# Fitting a minibinder to a DUF86 domain protein

The binder covers a largely helical surface of a bacterial DUF86 domain-containing protein, where a patch of nonpolar side chains lies between two loops bearing acidic residues. The binder has 77 residues and meets this surface mainly through its third and fourth helices.

Target sequence: MRDIASCLKDILGAIEAIDAFIANMDFDAFIRDNKTKSAVIAQLAMMGEAAKMIPQSVRTAHPDVSWKNMSGMRDRLIHGYFRVDYELVWHTITVVLPIEKRVIERMLEKPTF

Starting binder: RRRRRRRALDFDADDADVDIDDAVAAAEEEGIIPGLLLFLFLYAQNLEKTGSPEKVERAKKRFREVTRAEKERLEAQ

This is the structural model for those sequences.
């Protein structure tokens, strides 16, 4: 059984991998790069799988992380029928994920678990 | 008023009839806007499948507004 800190570190690792993949890219470069788009989607899905392992007690204590929606990421981005909107993905990985990353870093700095 | 408010984390990204302004207002009152941001992403993403173009654009605009405001709030701390 994985401990909570390891799951949180897996979530951070996925965010950091995405940051590395898009380093020195703007949106125009990202939208044209199918390999990078696929790698980003894979990391979002892996982040979601790690989030599923976070117990309800931790989720309840940290409502400033979107656990439910993070956990559902794989189904919506990989297993869904419709096309992924990569403009929304770009905004999410460049604006939203840094915000979520900071919350998770604080959880590891001052653990309540 | 005695009606029970929906909590910010109870909103379902798969429900196209969600009023995202109610979700944002609840998250602001609770002080947990970061907990709403992936909901907004998934709501807009899912709405592309079934929503009208106008509703999609409104959801995307609101998503960008909320995320920008939250980023600015955090940078000001």
């Amino acid at each position: 059984m994985r401990d909570i800190a390891s799951c949180l570190k897996d979530i951070l690792g996925a965010i950091e991998a995405i940051d590395a993949f898009i380093a020195n890219m703007d949106f125009d470069a990202f939208i044209r790069d199918n390999k990078t788009k696929s790698a980003v989607i894979a990391q979002l899905a892996m982040m979601g799988e790690a989030a599923k392992m976070i117990p309800q007690s931790v989720r309840t204590a940290h409502p400033d992380v979107s656990w439910k929606n993070m956990s559902g990421m794989r189904d919506r981005l990989i297993h869904g029928y419709f096309r992924v909107d990569y403009e929304l993905v770009w905004h999410t990985i460049t604006v939203v994920l840094p915000i979520e990353k900071r919350v998770i870093e604080r959880m590891l700095e001052k653990p309540t678990f | 008023r005695r009606r029970r408010r929906r909590r910010a984390l109870d909103f379902d990204a798969d429900d196209a009839d969600v009023d995202i302004d109610d979700a944002v207002a609840a998250a602001e009152e609770e002080g947990i806007i970061p907990g709403l941001l992936l909901f907004l992403f998934l709501y807009a993403q899912n709405l592309e499948k079934t929503g009208s173009p106008e509703k999609v654009e409104r959801a995307k605009k609101r998503f960008r507004e909320v995320t920008r405001a939250e980023k600015e709030r955090l940078e000001a701390q």

All structures and binding outcomes here are predictions from computed models, not measurements. Each step mutates the current lead, initially the starting binder, and is judged against it.

## His91 and the Asp64 loop

Step 1. Thr67, in binder helix 4, hydrogen-bonds to target His91 and packs against it and Val96. Would T67V make a stronger or a weaker candidate?

Prediction: Much weaker, it seems, and no reliable pose emerges. Valine is similar in size but lacks the hydroxyl, so the bond to His91 probably matters.

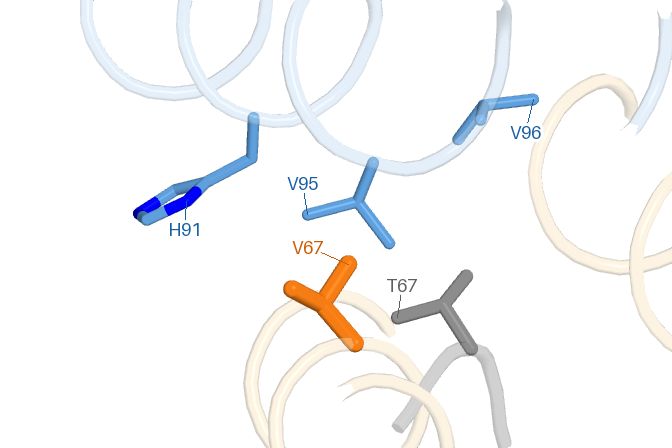
T67V near target His91, Val95 and Val96, with the old side chain gray, the new one orange and target residues blue. Here and below, any dashes link polar atoms that lie close in one sampled model; the description keeps to bonds found in a majority of the models.

Step 2. Gly35, in binder helix 3, shares a backbone hydrogen bond with target Asp64. Is G35E a gain-of-affinity mutation?

Prediction: No, expected affinity falls sharply, and the binder has no dependable placement. Glutamate may crowd the loop, and its charge could repel Asp64.

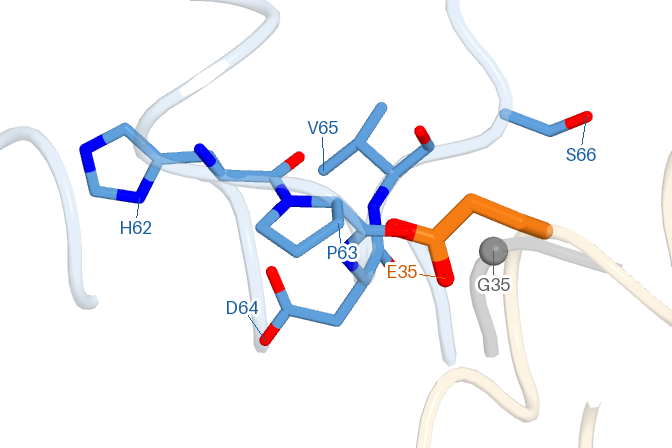
G35E overlaid on the lead's pose, beside target residues His62 to Ser66.

## The nonpolar patch and its margins

Step 3. Binder Leu38 rests on target Met70, Met73 and Val96, while binder Glu48 lies against the like-charged Asp85. Is binding better after L38Q and E48M, or not?

Prediction: Not better; it is far worse, with no convincing complex. Burying a polar amide may cost more than removing a repulsion gains, though the two effects cannot be separated.

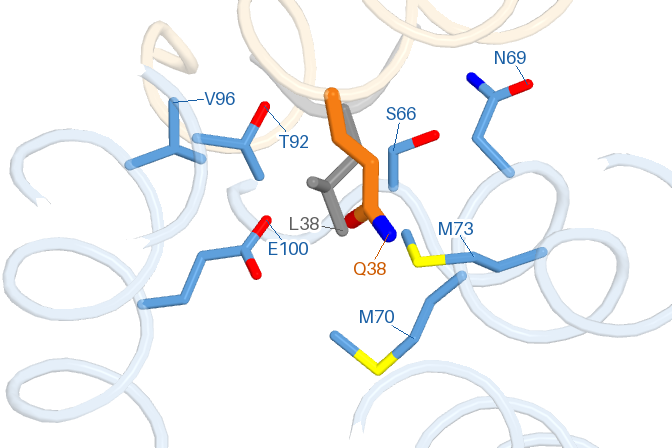
L38Q among target residues including Met70, Met73 and Val96.

Step 4. Pro34, early in binder helix 3, touches target Asp64 and Ile99. What happens to binding with P34S?

Prediction: It probably deteriorates greatly. Serine hydrogen-bonds to the Asp64 backbone but gives up the packing, and binder Lys60 loses its salt bridge to Glu87. Proline's rigid, nonpolar ring may help seat the helix.

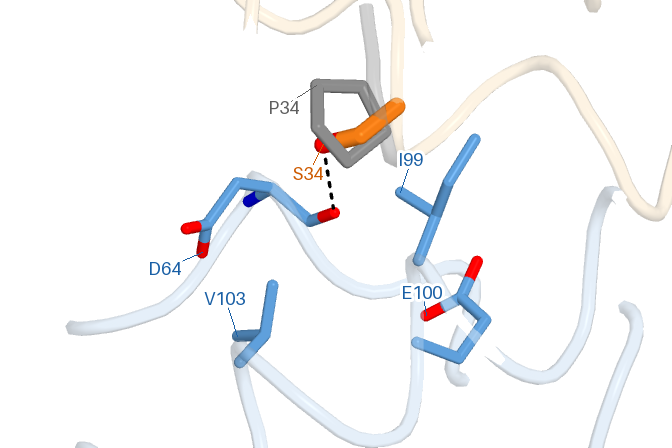
P34S with target Asp64, Ile99, Glu100 and Val103.

Step 5. Lys60, in binder helix 4, forms salt bridges with target Asp85 and Glu87 and leans on Leu88. True or false: with K60R, the binder binds less well than the current lead?

Prediction: True, far less well, and its position becomes uncertain. The charge is preserved, so perhaps arginine's broader tip fits poorly between the acids.

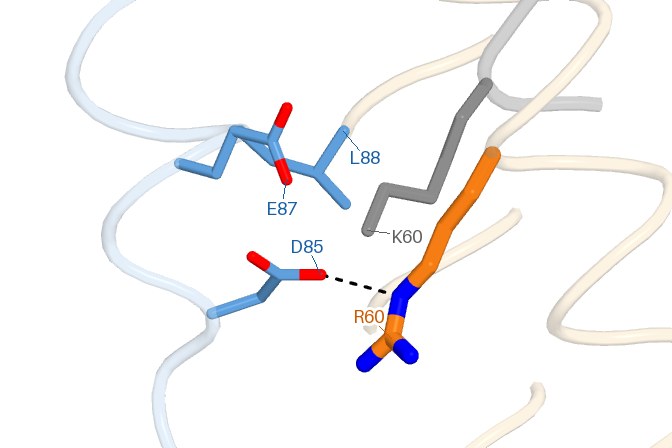
K60R facing target Asp85, Glu87 and Leu88.

Step 6. Binder Gly35 touches the target only through its backbone bond to Asp64. Would G35R be a stronger or a weaker candidate?

Prediction: Considerably weaker. Arginine keeps the bond and lies along target Pro63 to Ser66, but binder Ile32 loses contact with Pro63. Since both charges fare badly here, size is the likelier problem.

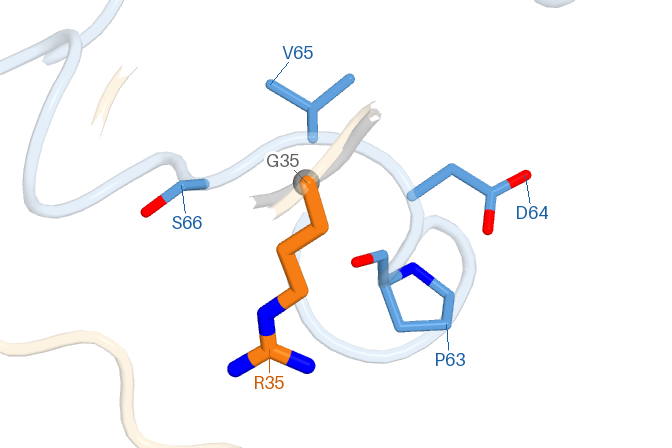
G35R beside target Pro63, Asp64, Val65 and Ser66.

Step 7. Binder Ile32, in a loop, covers target Pro63 and Asp64, and binder Leu38 sits on Met70, Met73 and Val96. Do I32M and L38K together raise affinity?

Prediction: No, they reduce it steeply and leave no trustworthy pose. A charge in the nonpolar patch is a plausible cause, echoing step 3, but I32M may contribute.

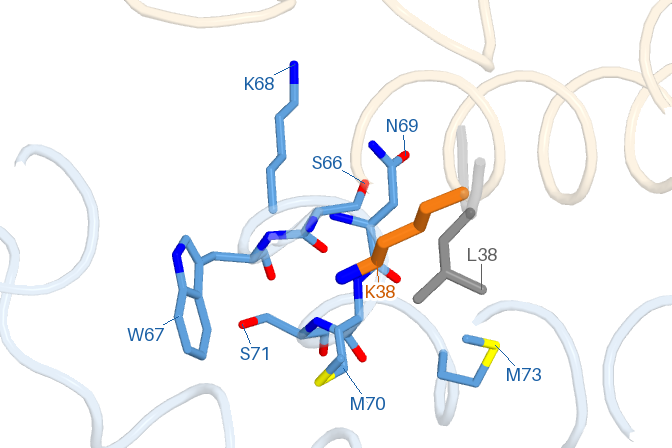
L38K overlaid on the lead's pose, near target Asn69, Met70 and Met73.

## Around Leu88 and Val96

Step 8. In binder helix 3, Phe39 touches target Asn69, and Phe41 nestles among Met73, Leu77, Leu88, Val89 and Thr92. Is binding better after F39L and F41Y, or not?

Prediction: It is much worse, and the complex is poorly defined. Tyrosine's hydroxyl may be unwelcome in this greasy pocket, although F39L could share the blame.

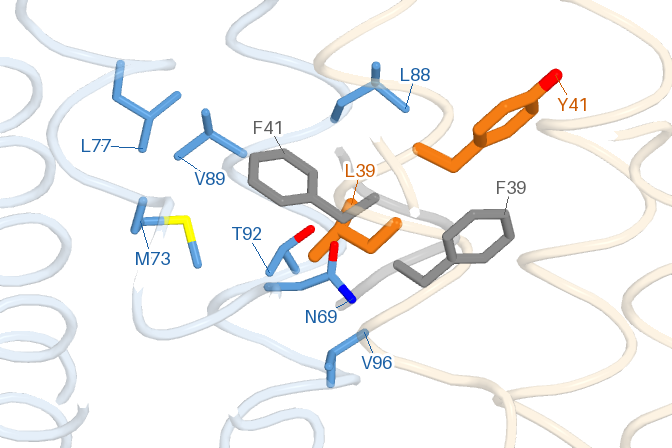
F41Y and F39L overlaid on the lead's pose, with target residues including Asn69, Met73, Leu77 and Leu88.

Step 9. Binder Phe41 fills that pocket, while Arg64, in binder helix 4, pairs with target Glu87 and touches His91. What happens to binding with F41T and R64K?

Prediction: It probably drops a long way. Threonine only grazes Leu88 and Thr92, lysine finds no lasting partner, and binder Gln45 and Lys60 lose their bonds to Asp85 and Glu87, respectively. An underfilled pocket is a likely contributor, though neither mutation is tested alone.

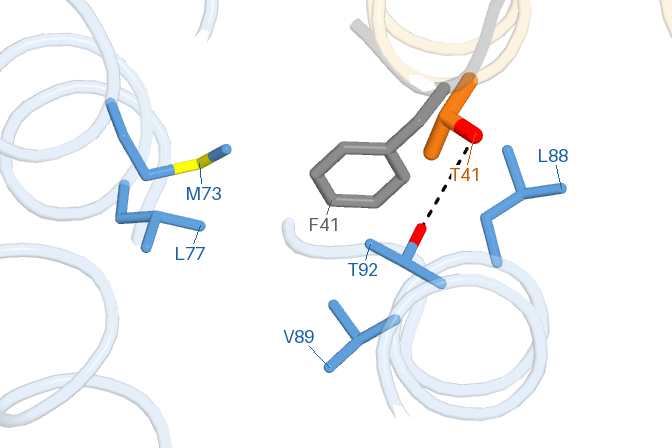
F41T among target Met73, Leu77, Leu88, Val89 and Thr92.

Step 10. Leu37, in binder helix 3, lies against target Val96 and Ile99. True or false: L37N weakens binding?

Prediction: True, and severely, with no credible pose. These side chains offer asparagine no hydrogen bonds, so nonpolar contact is presumably what counts.

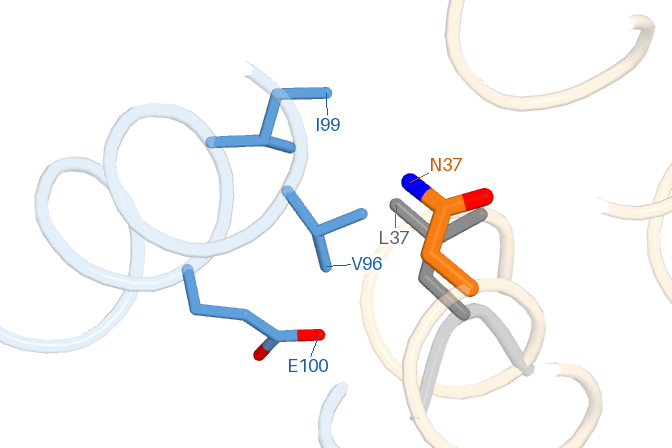
L37N near target Val96, Ile99 and Glu100.

Step 11. Binder Arg64 makes a salt bridge to target Glu87 and rests on His91. Would R64F be a stronger or a weaker candidate?

Prediction: Stronger, it seems, and R64F joins the current lead. The ring packs against Glu87, Leu88 and His91, which may outweigh an exposed salt bridge. New backbone hydrogen bonds also link binder Leu9 and Phe11 to target Lys68, and binder Pro34 to Ser66.

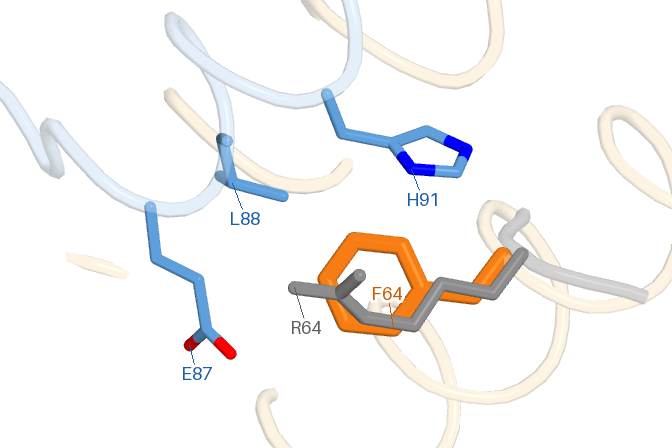
R64F with target Glu87, Leu88 and His91.

## Along Pro63 to Ser66

Step 12. In the current lead, binder Ile32 touches only target Pro63. Is I32N a gain-of-affinity mutation?

Prediction: No, affinity is expected to plunge, and the model cannot place the binder reliably. A polar amide probably covers the proline ring poorly, though one contact hardly explains so large a loss.

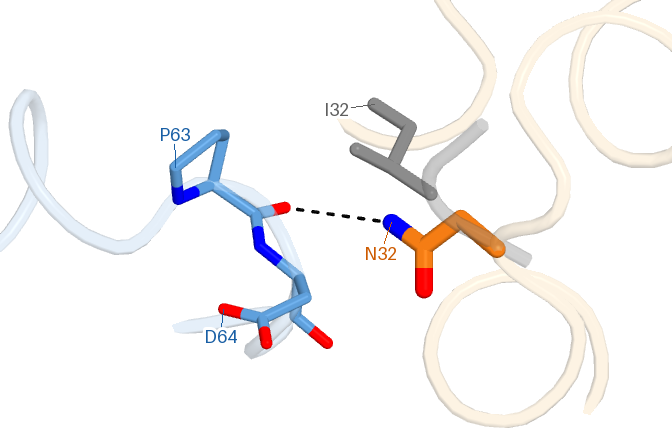
I32N next to target Pro63 and Asp64.

Step 13. Leu9, in binder helix 1, touches target Pro63 and makes a backbone hydrogen bond to Lys68. Is binding better after L9M, or not?

Prediction: Not better; it is about the same, so leucine stays. Methionine merely brushes both residues, suggesting that these peripheral contacts add little.

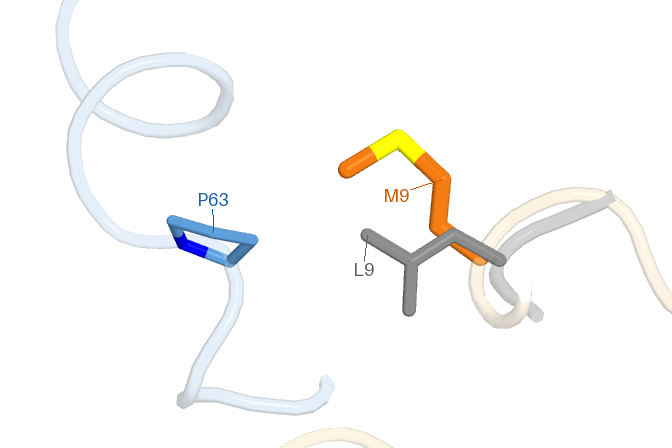
L9M near target Pro63.

Step 14. Binder Gly35 now makes backbone hydrogen bonds to target Asp64 and Ser66, and Lys71, in binder helix 4, rests on Val95. What happens to binding with G35A and K71L?

Prediction: It probably deteriorates sharply. Alanine keeps the Asp64 bond and packs against Asp64, Val65 and Ser66, but the backbone bonds to Ser66 from binder positions 34, 35 and 38 disappear. Leucine only skims Val95 and Ile99. Either mutation could be responsible.

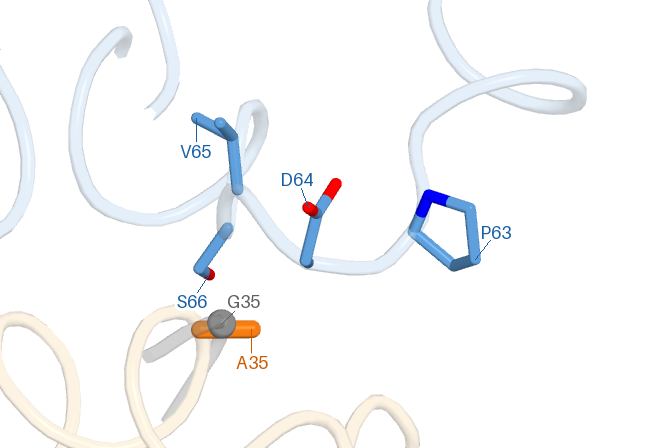
G35A beside target Pro63, Asp64, Val65 and Ser66.

Step 15. Binder Gly35 bonds to target Asp64 and Ser66, while binder Thr67 bonds to His91 and packs on it and Val96. True or false: with G35A and T67S, the binder binds less well than the current lead?

Prediction: False; it binds better, and both mutations are carried forward. Alanine again lies against Asp64 to Ser66, and binder Pro34 reaches Val103. Serine gives up Val96 but keeps the His91 bond that valine could not make. The contrast with step 14 casts suspicion on K71L, but neither mutation here can claim the gain alone.

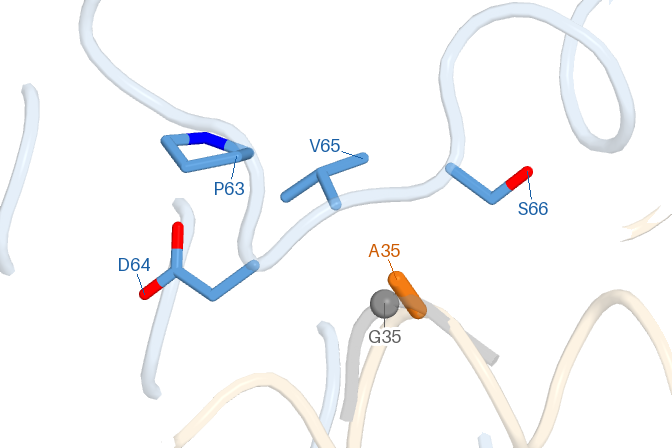
G35A with the target loop from Pro63 to Ser66.

Step 16. Binder Ala35 bonds to target Asp64 and packs along Asp64 to Ser66, while binder Phe39 scarcely reaches Asn69. Would A35L with F39L be a stronger or a weaker candidate?

Prediction: Far weaker, with no well-defined pose. Crowding at position 35 would fit the glutamate and arginine results, but F39L also appears in the loss at step 8 and cannot be cleared.

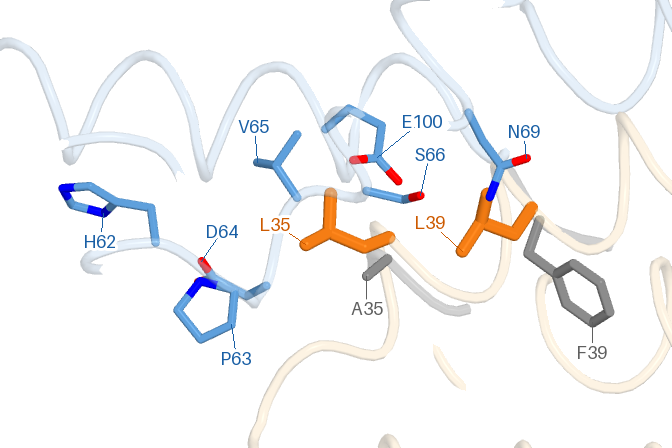
A35L and F39L overlaid on the lead's pose, near target His62 to Ser66 and Asn69.

## The assembled interface

The best design comes from step 15 and carries G35A, R64F and T67S. It is predicted to bind far better than the starting binder, with a confidently modelled interface.

Final binder: RRRRRRRALDFDADDADVDIDDAVAAAEEEGIIPALLLFLFLYAQNLEKTGSPEKVERAKKRFFEVSRAEKERLEAQ

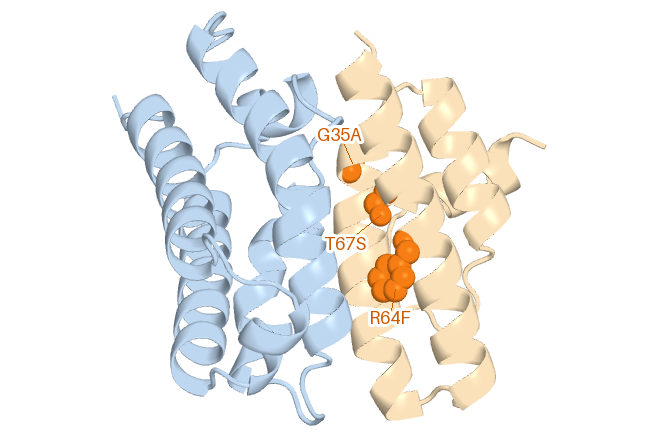
The final complex, with the target pale blue, the binder pale orange and side chains that differ from the start as orange spheres.

The predictions favor a nonpolar core on binder helix 3: Leu37 against target Val96 and Ile99, Leu38 against Met70, and Phe41 in the pocket around Met73, Leu77 and Leu88. Beside the target's Asp64 loop, they favor nonpolar Ile32, rigid Pro34 and a small residue at position 35.

On binder helix 4, they favor lysine at 60 for target Asp85 and Glu87, an aromatic ring at 64 over Leu88 and His91, and a small hydroxyl-bearing residue at 67 to bond with His91. Lys71 and Phe39 are safest kept, though the evidence comes only from paired mutations. The models argue against polar groups in the core, bulk at 35, losing the hydroxyl at 67, and assuming that arginine can stand in for lysine at 60.